# Side-chain replacements in an antibody Fv designed against a DUF4224 protein

The starting design was an antibody Fv modelled against a DUF4224 domain-containing protein from Pseudomonadota, lying across its helices and adjoining loops. All structures were computed, and effects on binding were predicted from those models rather than measured.

Target sequence: MADSPYLSRDDIKALCRTPRRKGQAEFLRNNGIRHYLDAHGWPVVLWSAIESKPEPKSPPATEWKPNKAAA

Starting design: VH: EVQLVQSGAEVKKPGESLKISCKGSGYEGNDYFIGWVRQMPGKGLEWMGDIDLGDSKTTYSEKFKVQVTISADKSISTAYLQWSSLKASDTAMYYCAQVLSRRSRERLAILFYWGQGTLVTVSS VL: DIVMTQTPLSLSVTPGQPASISCRSSQSLDSEYYSPNLHWYLQKPGQSPQLLIYKVSLRASGVPDRFSGSGSGTDFTLKISRVEAEDVGVYYCSQSNQLPVTFGQGTKVEIK

A model of the two together, with the target as the first chain:
């Protein structure tokens, strides 16, 4: 309905070809797809992780940002 | 695991109507698109159009928009492809696929997951 | 409509050898912020098509890393570093930069 900046849960299932939370996170991590995990360990993937060109610069070192693997 | 299961093969005569289906299973909701692709015997792939299961908005290839109707029943997670009057030239394999596409951009994206196909044979 | 042209249309490869398939679009697929909407599908004999590569270079789930995609503008390439028997089938490139979505003619890959 509204334009979401996130892939839906069904989109993530199709992308990762598994309904399992751990398998989804493992696929995203192993394939270098930027994502976050919510409080219950479910992946959150922004459309920019799929649509955008690769970042040309290294990000600056910052002391507070989400873990990419959400370990 | 998500699956797209299509209705069975059809043998029809010219002038008959037909409605084939594509049912999703393993999905949590209806927040995805289903696209339809034709493959004529011995030929390549042709995108026909897609439908957003969430709001039933359809997008058609200009080639197909007067030849078929794409519809959905989201209460049973099913998309349909329908002809009012079949022609022999409609003989083909028809695939449905989950389309990874962002709603507001209108860009059609990636055919991520494909059904098994429905063979439609139209002969006199 | 954006026309997608594949070369070669047929390819016979000795197992273990590399293969390369070219896909050319009739107009540029480049944009300022987004990678091109250029995708590769494989249709194995008697099967439905399956996604191999999307957004030029991203592998779909379950696709081995011997498959890679590259390119920009109007010229795109799918490479198989070491062809295996299971890789036989017809490979299609596709663009979804603009409607209608269009496919190349297909490249049939066979084992020699």
């Amino acid at each position: 309905m509204a334009d979401s900046p996130y892939l839906s849960r069904d989109d993530i299932k199709a992308l990762c070809r598994t309904p399992r939370r751990k398998g989804q996170a493992e696929f995203l991590r192993n394939n270098g797809i930027r994502h976050y995990l919510d409080a219950h360990g479910w992946p959150v993937v922004l459309w920019s992780a799929i649509e955008s060109k690769p970042e040309p610069k290294s990000p600056p070192a910052t002391e507070w940002k989400p873990n990419k693997a959400a370990a | 695991e998500v699956q797209l299961v299509q209705s069975g093969a059809e043998v029809k005569k010219p002038g008959e109507s037909l409605k084939i289906s594509c049912k999703g299973s393993g999905y949590e909701g209806n927040d995805y698109f289903i696209g339809w692709v034709r493959q004529m015997p011995g030929k390549g792939l042709e995108w026909m159009g897609d439908i957003d299961l969430g709001d039933s908005k359809t997008t058609y290839s200009e080639k197909f928009k007067v030849q078929v109707t794409i519809s959905a029943d989201k209460s049973i997670s099913t998309a349909y492809l329908q002809w009012s009057s079949l022609k022999a030239s409609d003989t083909a394999m028809y695939y449905c696929a989950q389309v990874l596409s962002r709603r507001s951009r209108e860009r059609l994206a990636i055919l991520f997951y494909w059904g098994q196909g429905t063979l439609v044979t139209v002969s006199s | 409509d954006i026309v997608m042209t594949q070369t070669p249309l047929s390819l016979s490869v000795t197992p273990g050898q590399p293969a390369s398939i070219s896909c050319r679009s009739s107009q540029s697929l480049d944009s300022e912020y987004y990678s091109p909407n250029l995708h590769w599908y494989l249709q194995k004999p008697g099967q439905s098509p399956q996604l191999l590569i999307y957004k030029v270079s991203l592998r779909a789930s379950g696709v081995p890393d011997r498959f890679s995609g590259s390119g920009s503008g109007t010229d795109f390439t799918l490479k198989i570093s070491r062809v295996e028997a299971e890789d036989v089938g017809v490979y299609y490139c596709s663009q979804s930069n603009q409607l209608p979505v269009t496919f190349g003619q297909g490249t049939k890959v066979e084992i020699k």

Residues are numbered sequentially along each chain, not by an antibody scheme, and binder residues are marked VH or VL.

CDR-H1 lay along target S8, R9, D10 and K13. In CDR-H3, VH L100 and F112 rested against target D11, A14, L15 and W47, while VH R102 formed salt bridges with target D3 and E51. CDR-L1 made backbone hydrogen bonds to target E51 and K53, and the region around CDR-L2 met target L15, F27 and I50. Each variant was made from the running best, initially this design, and compared with it.

## 1. VH R105G

VH R105G left predicted affinity about the same and was not kept. The arginine had lain against target E51 in a salt bridge, whereas glycine made no stable contact. That bridge appeared dispensable, perhaps because VH R102 also paired with the glutamate.

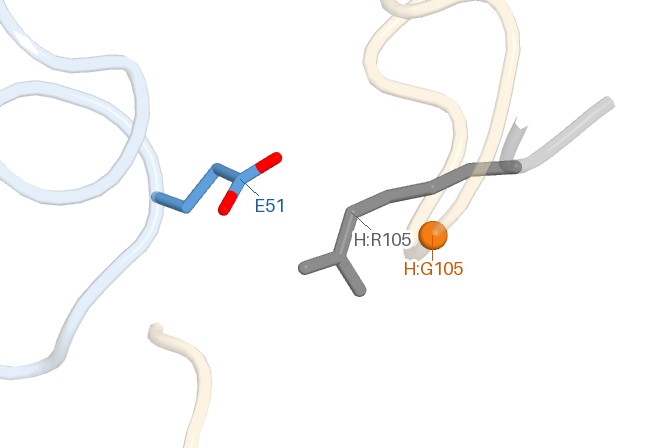
VH R105G beside target E51, with the old side chain in gray, the new one in orange and the target in blue. The close-ups each come from a single predicted structure, whose polar contacts are dashed; some don't hold up in repeat predictions, and the text doesn't count them.

## 2. VH D31V/R102I

With VH D31V/R102I, predicted affinity fell, and the variant could not be placed reliably on the target. VH D31 had contacted target S8, while VH R102 had rested on target W47 and bridged D3 and E51. Isoleucine cannot pair with those acids, a plausible cost, although the two replacements were not separated.

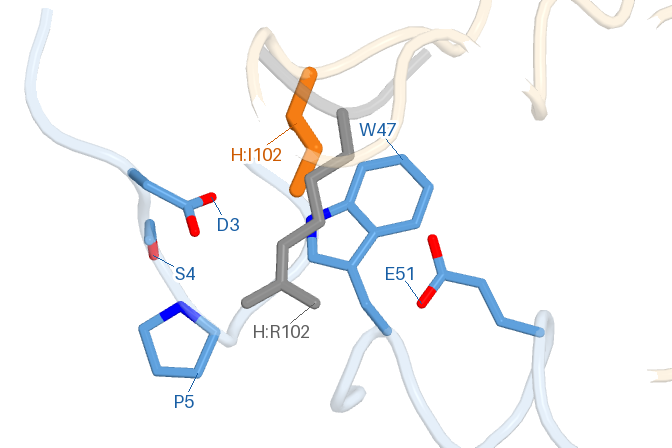
VH R102I, laid onto the earlier design's pose, with target D3, W47 and E51.

## 3. VH Q98R

VH Q98R was predicted to bind better and became the running best. At the base of CDR-H3, glutamine had only grazed the target helix. Arginine formed a salt bridge with target D11, hydrogen-bonded to the D10 backbone and lay against A14. Its length and charge probably suited this acidic stretch, outweighing contacts lost by VH V2, G26 and Y27.

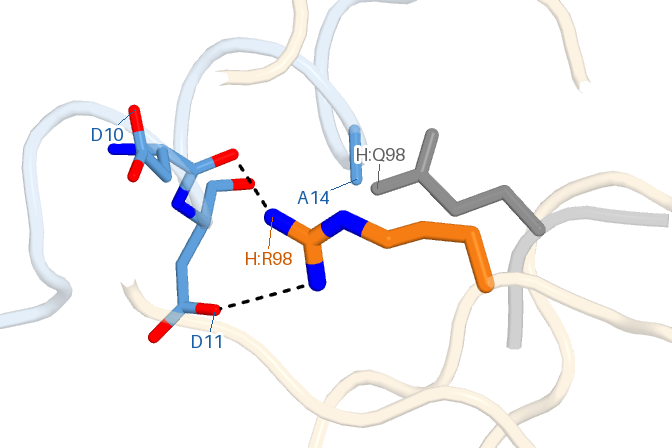
VH Q98R with target D10, D11 and A14.

## 4. VH L100W/R105Y/Y113W and VL N97D

Combining VH L100W/R105Y/Y113W with VL N97D made predicted affinity fall sharply, and no dependable binding arrangement emerged. In the running best, VH L100 had sat against target D11 and W47, and VH Y113 against target A14 and R17; the other two positions had no persistent contact. The larger tryptophans may have crowded these sites, but no single replacement could be blamed.

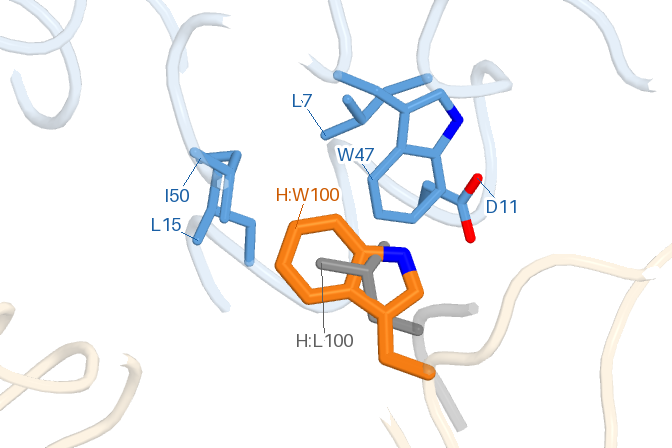
VH L100W among target L7, D11, L15, W47 and I50.

## 5. VH R103S

Predicted affinity decreased with VH R103S. This CDR-H3 arginine had touched target M1, a contact the short serine did not maintain. VH R102 also lost its salt bridge to target D3, suggesting a looser hold on the target's N-terminus that new contacts elsewhere did not offset.

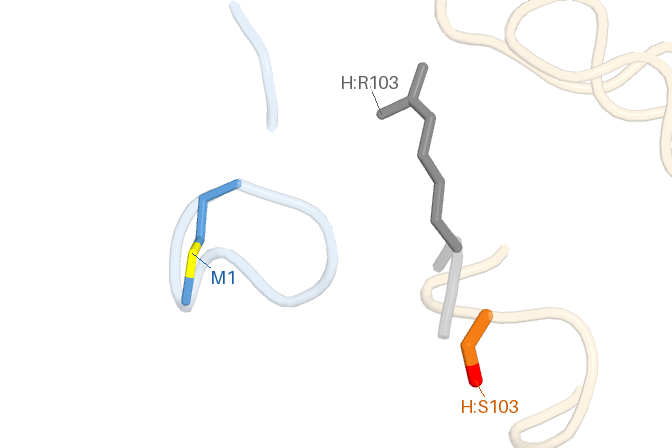
VH R103S near target M1.

## 6. VH Y113R

VH Y113R was predicted to bind far worse. The tyrosine, at the end of CDR-H3, had rested against target A14 and R17, whereas the variant's position on the target was uncertain. Losing the ring and bringing a positive charge near target R17 could both have contributed.

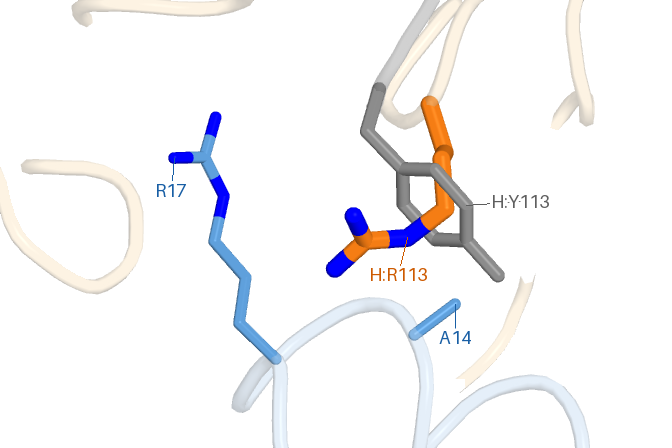
VH Y113R with target A14 and R17.

## 7. VH D31Y

Predicted affinity was lower for VH D31Y. In the running best, this CDR-H1 aspartate made a backbone hydrogen bond to target D10, despite their like charges. Tyrosine removed the repulsion but made no lasting contact, so relieving the charge apparently did not repay what was lost.

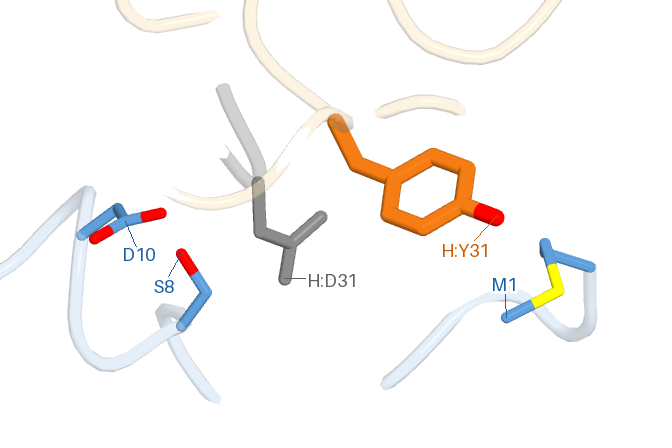
VH D31Y near target M1, S8 and D10.

## 8. VH S101R

With VH S101R, predicted affinity rose, and the replacement was carried forward. Both residues only brushed target W47 from CDR-H3. Elsewhere, VH D31 settled against target D10 and VH D55 left target M1. Extra positive charge may have suited the acidic surroundings, but the contacts did not explain the gain.

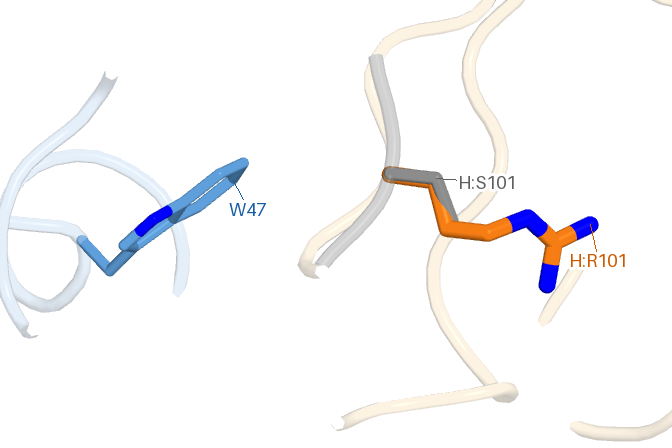
VH S101R beside target W47.

## 9. VH G29R

VH G29R was predicted to bind worse. Glycine had scarcely reached target D10 and K13, while arginine gained a backbone hydrogen bond to D10. Neighbouring contacts shifted, with VH Y27 exchanging target K13 and P19 for D10. Glycine may have allowed a more favorable CDR-H1 conformation.

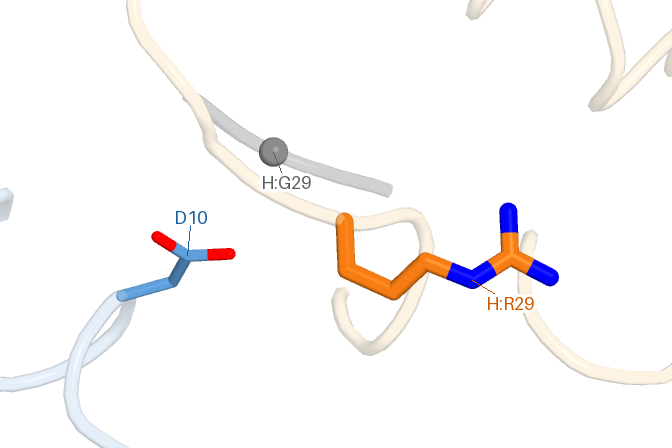
VH G29R near target D10, with the old binder laid onto the new pose.

## 10. VL Y54W/R59W

Predicted affinity increased with VL Y54W/R59W, which became the running best. At framework position VL 54, tryptophan kept the tyrosine's contacts with target L15 and I50 and extended to F27 and I33. In CDR-L2, VL W59 made a backbone hydrogen bond to target N31, which arginine had hardly touched. Fuller coverage of the hydrophobic patch was a likely cause, though neither replacement was tested alone.

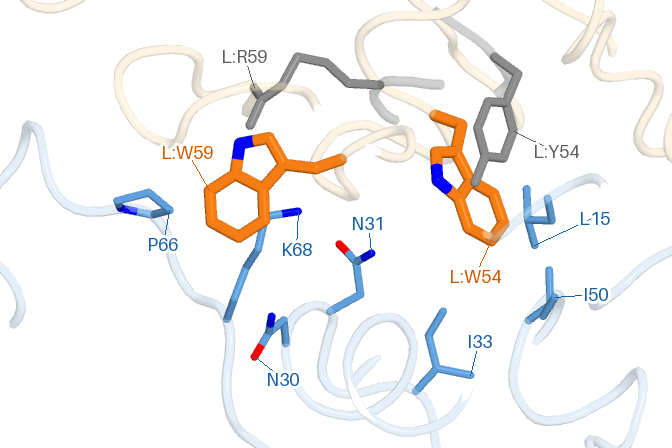
VL Y54W/R59W with target L15, N30, N31, I33 and I50.

## 11. VH D55S/R102Q and VL Y34A/S35R

For VH D55S/R102Q with VL Y34A/S35R, predicted affinity was lower. VH Q102 stayed against target W47 but lacked the salt bridges to D3 and E51, and VL A34 largely lost the tyrosine's contact with target E51. VL R35 kept its backbone bond and reached target K53 and P54, while VH 55 remained unengaged. A weaker hold on the target's acids was a plausible, unisolated explanation.

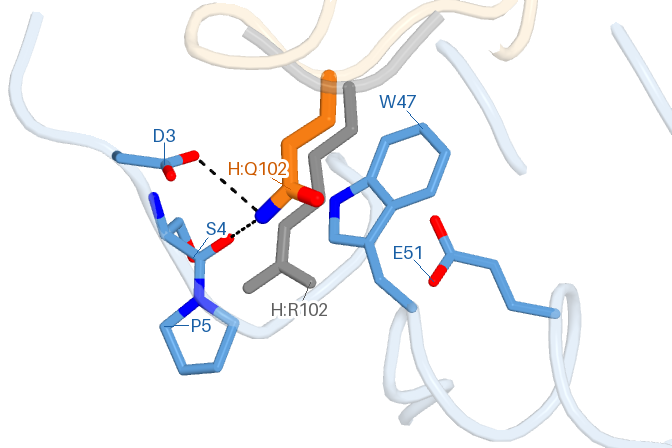
VH R102Q with target D3, W47 and E51.

## 12. VH R98Q

The reversion VH R98Q caused a large decrease in predicted affinity. Glutamine hydrogen-bonded to target D11 in place of the salt bridge, and new CDR-H1 contacts did not compensate. Together with variant 3, this suggested that a neutral polar group was a poor substitute for positive charge here.

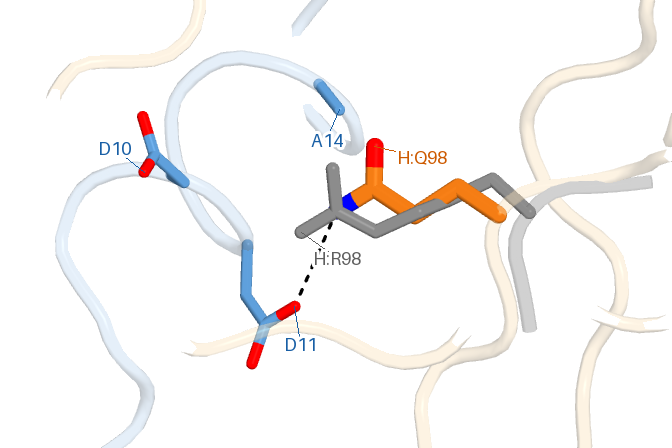
VH R98Q with target D10, D11 and A14.

## 13. VH D55N/E106R and VL Y33K/W59R

VH D55N/E106R with VL Y33K/W59R was predicted to bind worse. Neither VH position engaged the target consistently before or after, and VL K33 preserved the backbone pairing with target K53. Restoring VL R59 removed the hydrogen bond to target N31, but CDR-H1 also lost bonds to target D10 and K13, leaving the cause unresolved.

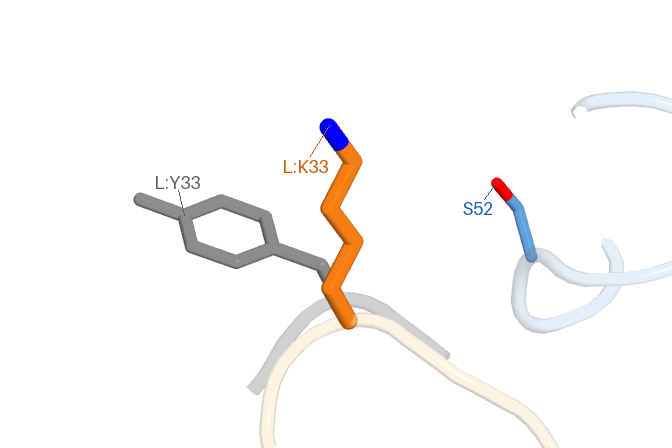
VL Y33K beside target S52.

## 14. VL Y34D/S35A

Predicted affinity fell with VL Y34D/S35A. VL A35 retained the serine's backbone pairing with target E51, while VL D34 put a negative charge against that glutamate, where a ring had been. Repulsion was the likeliest explanation, although a contribution from the alanine could not be excluded.

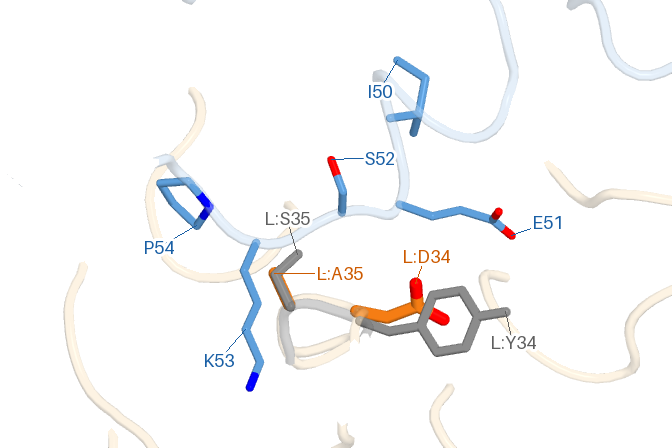
VL Y34D/S35A along target I50 to P54.

## 15. VL S31H

VL S31H left predicted affinity essentially unchanged, and the running best stood. Serine and histidine both bonded to target K53 through the CDR-L1 backbone, which probably made the side chain's identity less important.

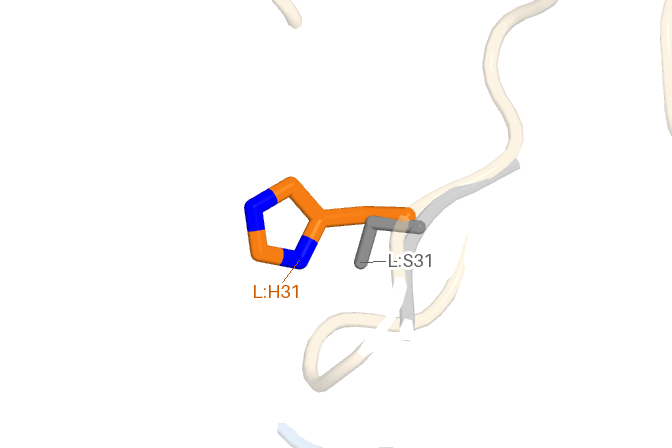
VL S31H, with no target residue close enough to be drawn.

## 16. VH G26D

VH G26D was predicted to bind about as well and was not adopted. Aspartate lost the glycine's backbone hydrogen bond to target K13, and VH G29 lost its bond to target D10. These CDR-H1 bonds seemed to contribute little on balance.

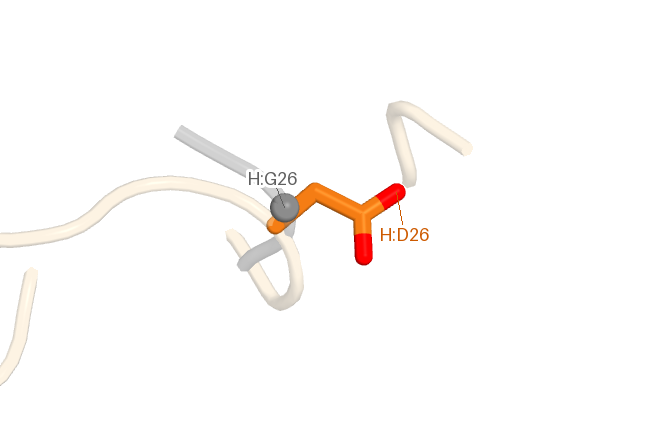
VH G26D, with no target residue within drawing distance.

## 17. VH D52Y/L108A/F112L and VL S31H

Predicted affinity was higher with VH D52Y/L108A/F112L and VL S31H, and all were carried forward. VH L112 covered target A14 and L15 as phenylalanine had, and VL H31 kept the bond to target K53. VH A108 gave up the leucine's contact with target W47, while VH 52 stayed unengaged. VH Y113 gained contact with target A14, so CDR-H3 may have fitted more closely, but the contacts singled out no cause.

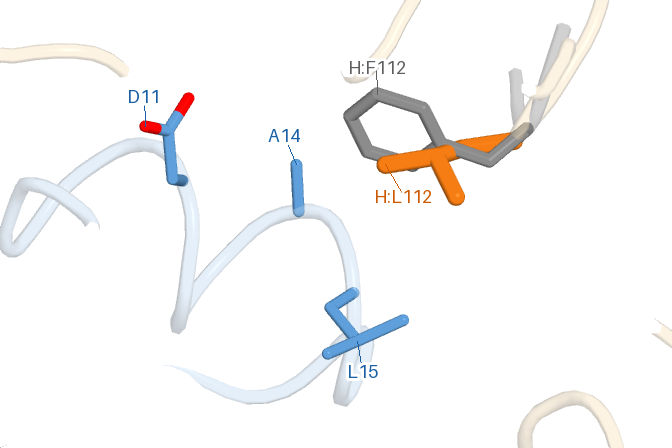
VH F112L with target D11, A14 and L15.

## 18. VL S35P

With VL S35P, predicted affinity decreased. Proline lay against target S52 and K53 but lost the serine's backbone hydrogen bond with target E51. Arginine and alanine had both preserved that bond, so proline's missing amide hydrogen or constrained backbone was probably responsible.

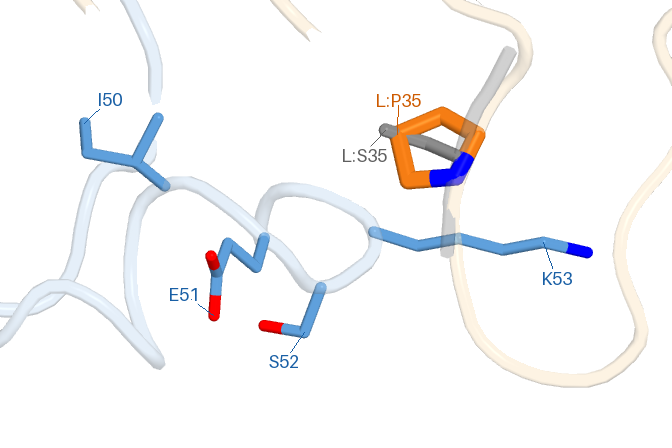
VL S35P beside target I50, E51, S52 and K53.

## The final design and what the predictions favored

Variant 17 was the best overall and was predicted to bind far better than the start, with a confidently modelled interface. It carried VH D52Y/Q98R/S101R/L108A/F112L and VL S31H/Y54W/R59W.

Final design: VH: EVQLVQSGAEVKKPGESLKISCKGSGYEGNDYFIGWVRQMPGKGLEWMGDIYLGDSKTTYSEKFKVQVTISADKSISTAYLQWSSLKASDTAMYYCARVLRRRSRERAAILLYWGQGTLVTVSS VL: DIVMTQTPLSLSVTPGQPASISCRSSQSLDHEYYSPNLHWYLQKPGQSPQLLIWKVSLWASGVPDRFSGSGSGTDFTLKISRVEAEDVGVYYCSQSNQLPVTFGQGTKVEIK

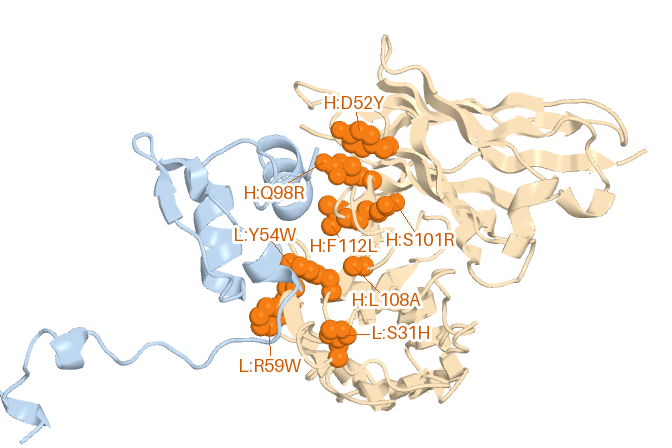
The final complex, with the target in pale blue, the binder in pale orange and side chains that differ from the start as orange spheres.

The predictions favored long, positive CDR-H3 side chains facing the target's acids. The clearest case was VH R98 opposite target D11, tested in both directions. VH R102, bridging target D3 and E51, was supported only by combined replacements. Arginine was also preferred to serine at VH 101 and 103, yet was dispensable at VH 105 and unfavorable at VH 29 and 113, so placement appeared to matter more than net charge.

On the target's nonpolar surface, the favored design placed leucine at VH 100 against target W47, leucine at VH 112 over target A14 and L15, and tyrosine at VH 113 beside target R17. Tryptophan at VL 54 spanned target L15, F27, I33 and I50, and was favored together with VL W59.

Along target E51 to K53, the predictions favored an intact backbone pairing with CDR-L1, tolerating serine or histidine at VL 31. They argued against proline at VL 35, tyrosine at VH 31 and, less certainly, extra bulk at VH 100 or an acid at VL 34 facing target E51.